Minibinder mutations against a Bacteroidota plasmid stabilization protein

The binder covers the N-terminal strand and two neighboring helices of a plasmid stabilization protein from unclassified Bacteroidota. This surface offers backbone for strand pairing, hydrophobic side chains, a tyrosine and several charged residues. All structures and binding effects here are computed predictions, not measurements.

Target sequence: MELIVNGQFYRDISNYTNHHLLGEINKAMSVVENSQNINQIQYLKKLAQYKIHYRIQVANDYRIGIIIRGNTVWFARFGHRNIFYKKLFP

Starting minibinder, 93 residues: MEELLEKLARRVAEIFKEFNGDFRAVRVDTNGNSLVFEFEASDSSFALKALHQLVEAVFEQLSPKERERIKSFEIRIYKQDGKTFYKFEAQFQ

Computed backbone of the complex, before any changes:
């Protein structure tokens, strides 16, 4: 699938320096990059009340917010589960 | 604007050389108010790390005042002819 990383997602992940967490984000992006369709993306869950908004769980307590249209995945937001749904995404 | 973009493009090109030829199809362009760089790589873990380093190097070349001139930027990862491309584009104002 094609990936688009917006500036806000880049800024969100730039707040973190933990190598394990950054490695897990990289793995999640690699999985999406190498997937043919959404059914191959692990730890993916659709957001309730939204048609094209999903999250990927990373390192248990973190979430990547993505928007999927056709074969293109938009990486929109990243954060800890405690603030992700309330303040960041959708 | 041209001098700033040319400075950034030169810095990106220097960093590409430091990766010791691990990148293919390397492109660094300036066009009006934009900076673009792109490369092909087969190892996504390495490519994403390198992409991060390149983007950070661009930001490091900018004074705080120059960073305010960034209108937007985007990273695109796409496949073409069985190859994966990693592209950065920043628009300035």
């Amino acid at each position: 699938m094609e990936l688009i990383v917006n500036g806000q997602f880049y800024r969100d992940i730039s707040n973190y320096t933990n190598h394990h967490l950054l490695g897990e984000i990289n793995k999640a992006m690699s999985v999406v990059e190498n997937s043919q369709n959404i059914n191959q993306i692990q730890y993916l869950k659709k957001l309730a009340q939204y048609k094209i908004h999903y999250r990927i769980q990373v390192a248990n307590d973190y979430r990547i917010g993505i928007i999927i249209r056709g074969n293109t995945v938009w990486f929109a937001r990243f954060g800890h589960r405690n603030i992700f749904y309330k303040k960041l995404f959708p | 604007m041209e001098e700033l973009l040319e400075k950034l493009a030169r810095r990106v090109a220097e960093i590409f050389k430091e990766f010791n030829g691990d990148f293919r199809a390397v492109r660094v362009d300036t066009n009006g108010n934009s900076l673009v760089f792109e490369f092909e790589a087969s190892d996504s873990s390495f490519a994403l790390k390198a992409l991060h380093q390149l983007v950070e190097a661009v930001f490091e070349q900018l004074s705080p005042k120059e960073r305010e001139r960034i209108k937007s930027f985007e990273i695109r990862i796409y496949k073409q002819d069985g190859k994966t491309f990693y592209k950065f584009e920043a628009q300035f104002q």

The binder's third strand pairs with the backbone of target L3, V5 and G7, while its second helix lies against target Y10, N26 and M29. Mutations are always in the binder. Each variant is made from, and compared with, the best design so far, called the reference.

I75V shortens a third-strand residue that touches target V5 and Y10. The mutation is computed to be neutral, so the starting design remains the reference. Valine keeps both contacts and the backbone hydrogen bond to V5, suggesting that the extra methyl group is dispensable.

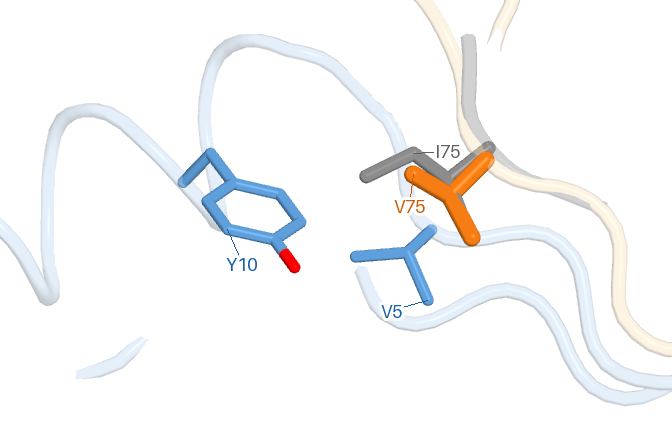
I75V is shown with the old side chain in gray, the new one in orange, and target V5 and Y10 in blue. Dashes in these pictures mark polar contacts in a single prediction; the discussion ignores those that don't recur across predictions.

F73A, I77L and K79G change the same strand, where F73 meets target G7 and Y10, I77 meets target L3 and E33, and K79 grazes target E33 and N34. By the model, this variant is far less likely to bind. It cannot be placed reliably on the target. Lost aromatic packing and a more flexible strand are both plausible causes.

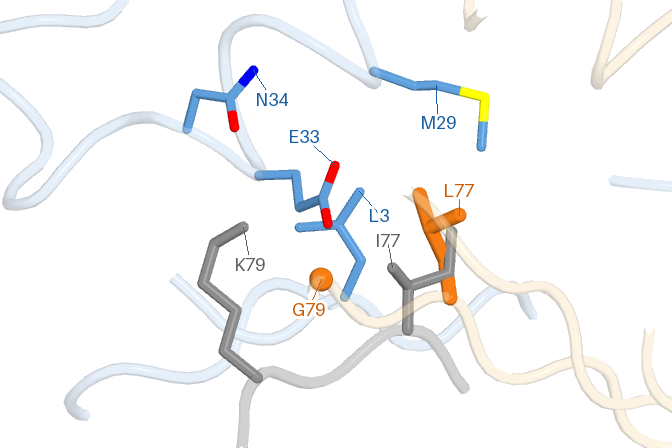
I77L and K79G are shown with target L3, M29, E33 and N34.

H52L replaces a second-helix histidine that hydrogen-bonds to target Y10. The change is computed to be unfavorable. Leucine touches the tyrosine but cannot hydrogen-bond to it, and the bond from binder E56 disappears too. The tyrosine hydroxyl appears to need polar partners.

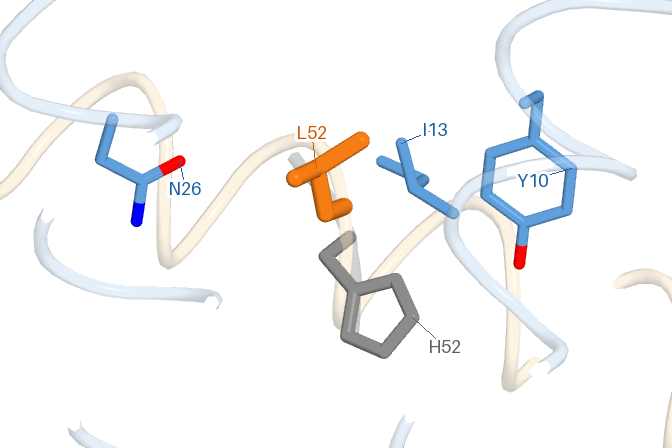
H52L is shown with target Y10, I13 and N26.

R76L removes a third-strand arginine that lies across target E2 and I4 and forms a salt bridge with E2. Binding becomes less likely, by the model. Leucine touches only E2 and offers it no countercharge, which probably accounts for the cost.

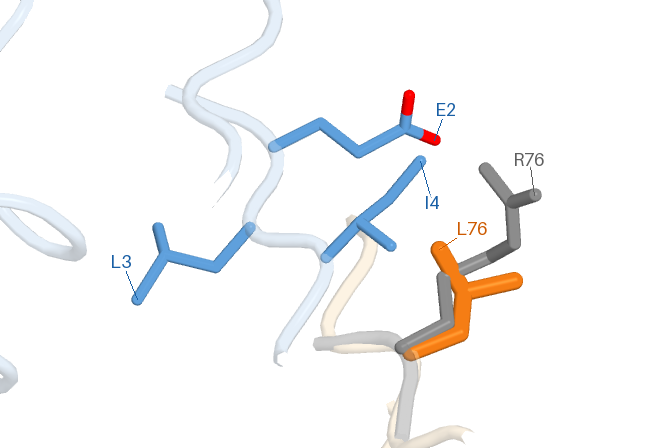
R76L is shown opposite target E2, L3 and I4.

I75L moves the branch point of the side chain that rests on target V5 and Y10. This mutation is computed to be unfavorable. Leucine retains its contacts with V5 but loses Y10, and binder E56 loses its hydrogen bond to that tyrosine. Since valine is tolerated, the position may prefer a beta-branched side chain, a shape well suited to strands.

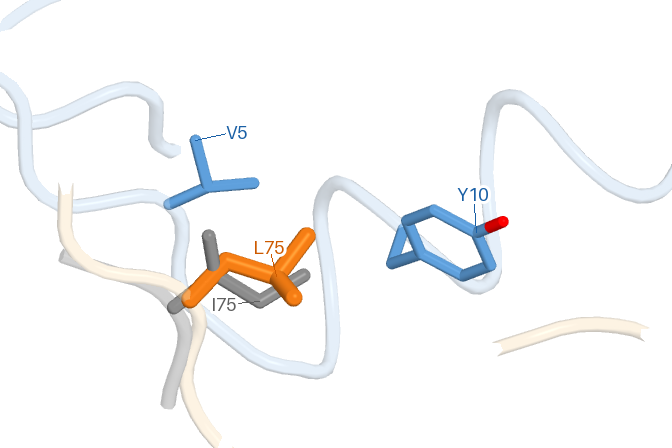
I75L is shown beside target V5 and Y10.

E56I, F59M and Y86N come together. In the second helix, E56 hydrogen-bonds to target Y10 and F59 leans against it, while fourth-strand Y86 hydrogen-bonds to target E33. The combination is computed to be strongly unfavorable. I56 only brushes Y10, and M59 and N86 make no lasting contact. The losses probably outweigh a new hydrogen bond from binder K79 to target N34, though no single mutation can be blamed.

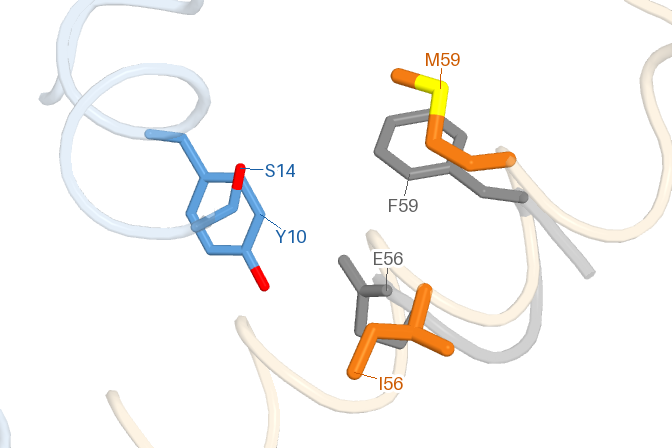
E56I and F59M are shown with target Y10 and S14.

R76F puts an aromatic ring in place of the arginine that contacts target E2 and I4. The model makes this variant less likely to bind. Phenylalanine rests on I4, but the salt bridge to E2 is gone. As with leucine, hydrophobic contact seems a poor substitute for the charge pair.

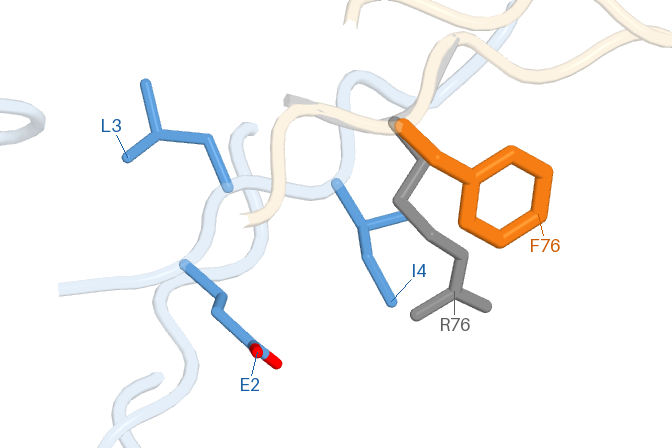
R76F is shown opposite target E2, L3 and I4.

V55Q, E56V and F73E alter three residues that contact target Y10, with F73 also bonding to the backbone of target G7. Together they are computed to be unfavorable. Q55 still touches Y10, and E73 keeps the backbone bond and adds a salt bridge to target R11. However, Y10 loses the phenyl ring beside it and its hydrogen bonds to binder positions 52 and 56, apparently more than the new bridge repays.

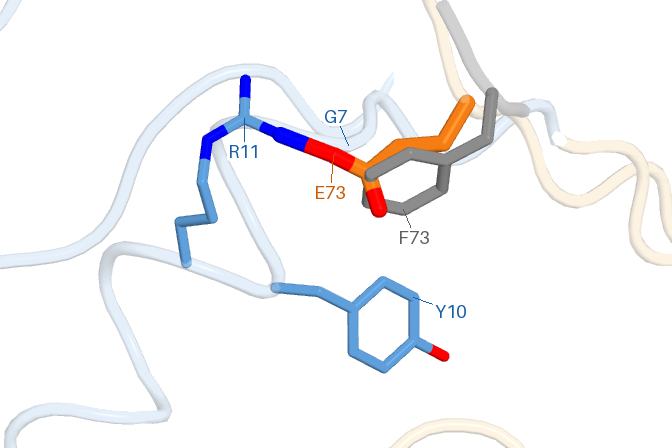
F73E is shown with target G7, Y10 and R11.

E74R reverses the charge of a third-strand residue lying against target I4. The variant is less likely to bind, by the model. Arginine makes only glancing contact with target I4, V5 and W74. Looser packing may be responsible, although the contacts do not reveal whether charge matters.

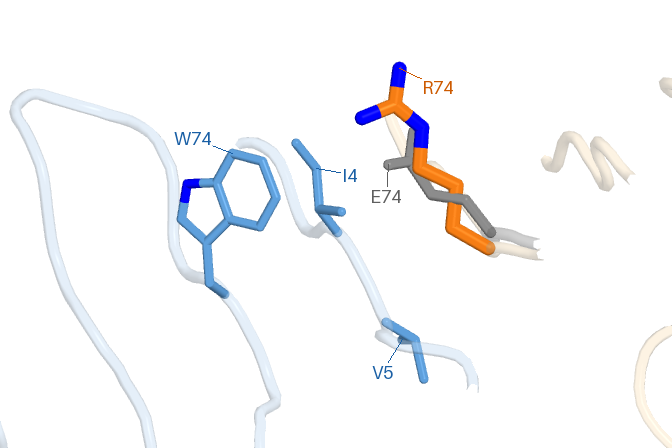
E74R is shown near target I4, V5 and W74.

K79S, T84Y and Y86V surround target E33, which K79 grazes, T84 touches from the fourth strand and Y86 hydrogen-bonds. The computed effect is strongly unfavorable. Of the new residues, only Y84 reaches E33, and only marginally. Binder S44 also loses target S30, and binder H52 and F59 lose their contacts with target Y10, suggesting a disturbance across the interface.

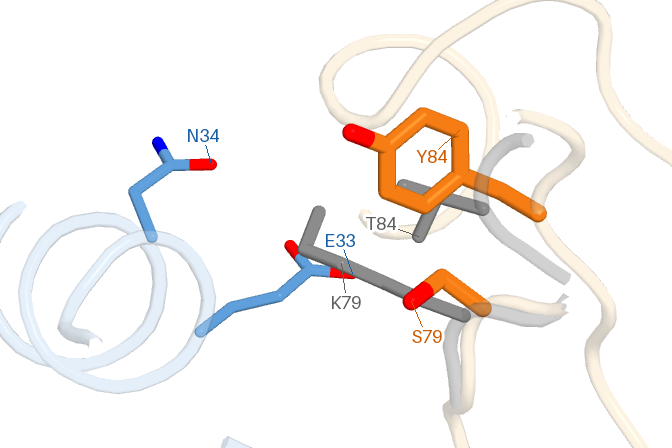
T84Y and K79S are shown with target E33 and N34.

L48F, E74K and K79A affect the second-helix leucine touching target N26 and M29, the glutamate on target I4, and the lysine near target E33 and N34. Binding is far less likely, by the model. No dependable arrangement of the complex emerges. Crowding at position 48 or poorer packing at 74 could contribute, but their effects cannot be separated.

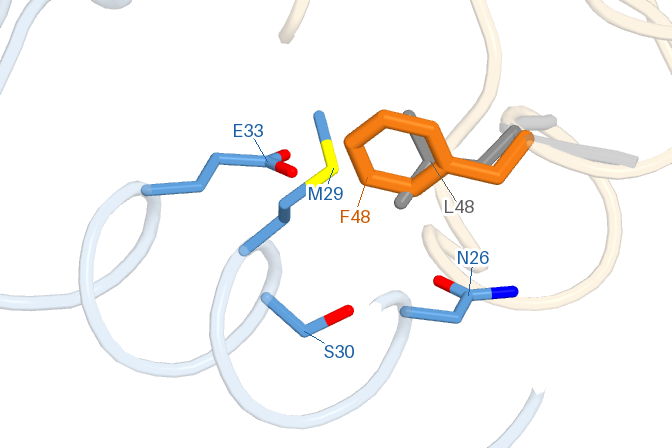
L48F is overlaid on the reference pose, with target N26, M29, S30 and E33.

L54Q makes a second-helix residue polar at a position with no consistent target contact. It is computed to be strongly favorable, and this variant becomes the reference. Glutamine does not engage the target either. Elsewhere, binder F46 gains contact with target L3 and M29, and binder L48 shifts from target M29 to I13, while binder S44 and F59 lose their contacts. The mutation may let the helix and preceding loop settle differently on the hydrophobic surface, but the contacts do not show how.

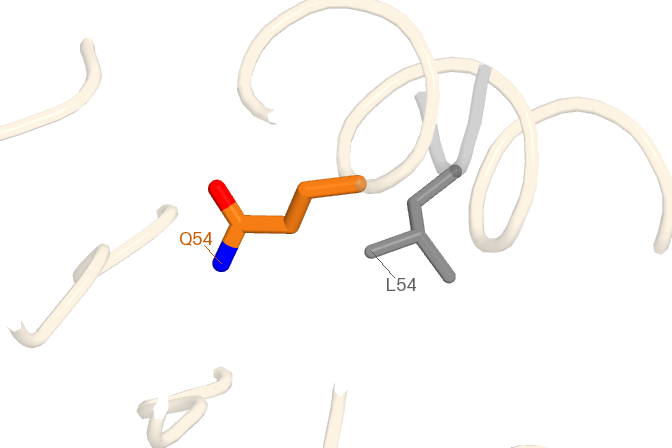
L54Q is shown with no target residue close enough to draw.

F46Y, F59W and F73Y enlarge three aromatic residues of the new reference. F46 sits on target L3 and M29, F59 has no regular partner, and F73 meets target G7, Y10 and R11. By the model, the variant is much less likely to bind. Its placement is too uncertain to assign contacts. Burying new hydroxyl groups or fitting the larger tryptophan could be costly.

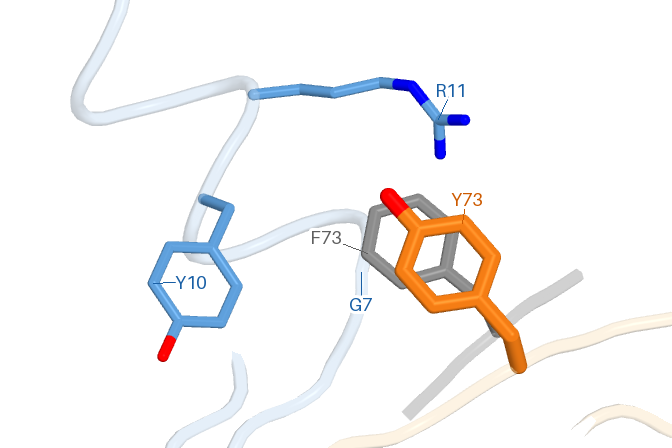
F73Y is shown with target G7, Y10 and R11.

A47Y, V55M and K79Y replace a loop alanine that skims target N26, a valine on target Y10, and a lysine that now forms a salt bridge with target E33. The set is computed to be highly unfavorable. The model finds no convincing bound position. Tyrosine cannot preserve the charge pair, and the added bulk may also interfere.

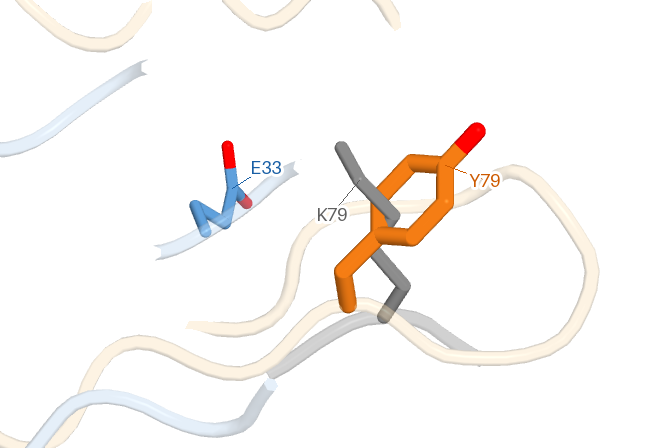
K79Y is overlaid on the reference pose beside target E33.

L5A trims a first-helix leucine that has no sustained contact with the target. Binding is less likely, by the model. Alanine also stays off the target, and binder F46 gains a backbone hydrogen bond to target E33. These contacts do not explain the result; weaker packing within the binder is one possibility.

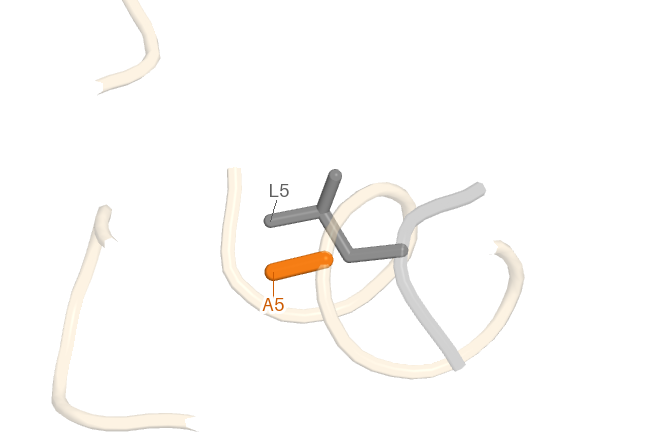
L5A is shown with no target residue within drawing range.

N31D, V55I and I75V change a first-strand residue outside the interface, the valine against target Y10, and the isoleucine paired with target V5. The combination is computed to be favorable, and all three mutations join L54Q in the reference. D31 remains off the target, I55 touches Y10, and V75 keeps the backbone bond to V5 without the packing. Binder H52 now rests against Y10 as well as bonding to it. A closer fit around the tyrosine is plausible, but no mutation can take individual credit.

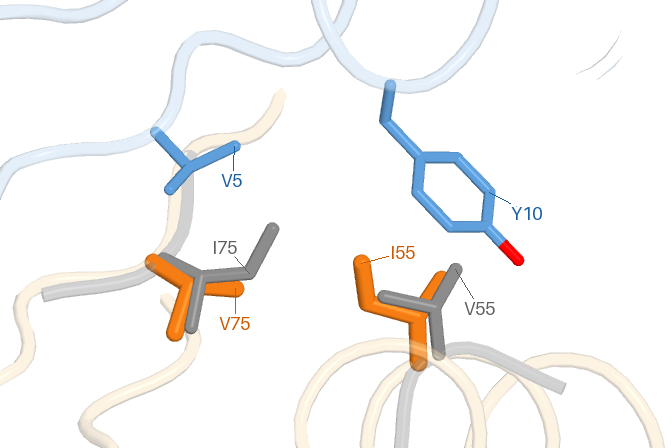
I75V and V55I are shown with target V5 and Y10.

L51M changes a second-helix leucine that contacts target V5. By the model, binding is about as likely as before, and the reference keeps leucine. Methionine makes the same contact, so either hydrophobic shape seems to fit.

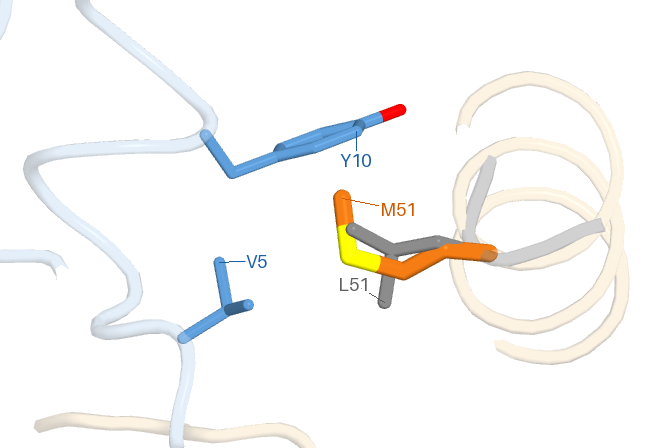
L51M is shown near target V5 and Y10.

S42K, E56D and P64D shorten the glutamate bonded to target Y10 and alter loop and third-helix positions that lack regular target contacts. This variant is computed to be unfavorable. K42 and D64 remain uninvolved, and D56 hardly reaches Y10, although binder F46 gains contacts with target S30. Aspartate is probably too short for the hydrogen bond, but the other mutations may contribute.

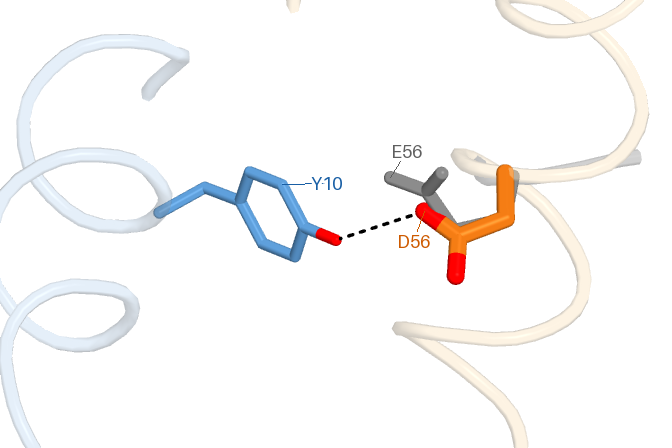
E56D is shown beside target Y10.

F46Y, L48F and R76A replace the ring on target L3, M29 and E33, the leucine among target I13, I25 and N26, and the arginine on target E2 and I4. The model makes binding far less likely. No trustworthy complex is available to inspect. Alanine cannot form the salt bridge, in line with the other losses at position 76, and the larger residues at 46 and 48 may fit poorly.

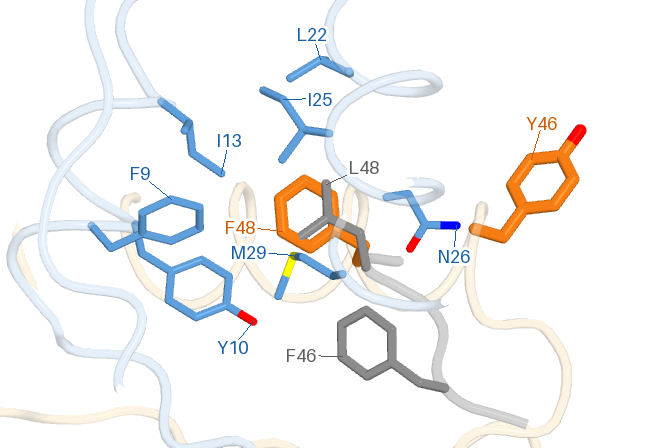
L48F and F46Y are shown with target residues including Y10, I13, I25, N26 and M29.

The best design overall carries N31D, L54Q, V55I and I75V. By the model, it is far more likely to bind than the starting design, and its interface is predicted with confidence.

Final sequence: MEELLEKLARRVAEIFKEFNGDFRAVRVDTDGNSLVFEFEASDSSFALKALHQQIEAVFEQLSPKERERIKSFEVRIYKQDGKTFYKFEAQFQ

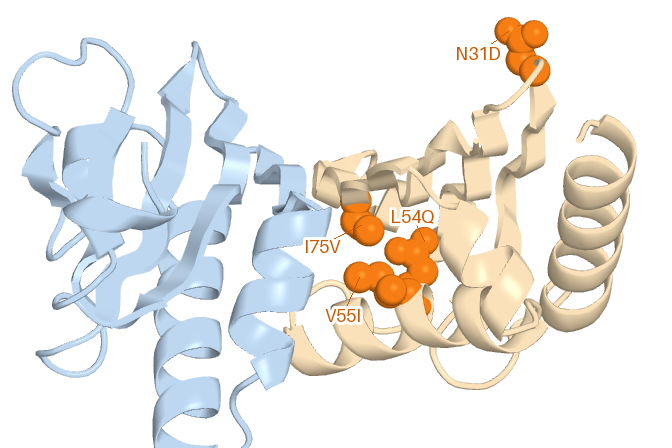
The final complex is shown with the target in pale blue, the binder in pale orange, and side chains that differ from the start as orange spheres.

The predictions favor a binder that pairs a strand with target L3, V5 and G7, here through I77, V75 and F73. Position 75 suits a beta-branched side chain. Positive residues meet the target's glutamates, with R76 pairing with E2 and K79 with E33, although only the arginine is tested alone. Beside target I4, glutamate at binder position 74 is preferred to arginine.

Around target Y10, the predictions favor both hydrogen-bond partners, H52 and E56, and hydrophobic neighbors, I55 and F73. Binder F46 and L48 cover the nonpolar surface formed by target L3, I13, I25 and M29, while leucine or methionine at position 51 covers target V5. Positions outside the interface matter too, with glutamine favored over leucine at 54 and leucine over alanine at 5.

The predictions argue against trading the polar contacts at 52 and 76 for hydrophobic ones, and against leucine at 75. With less certainty, because the mutations come in groups, they also argue against shortening or removing the acid at 56, replacing K79, or enlarging the side chains at 46, 48 and 73.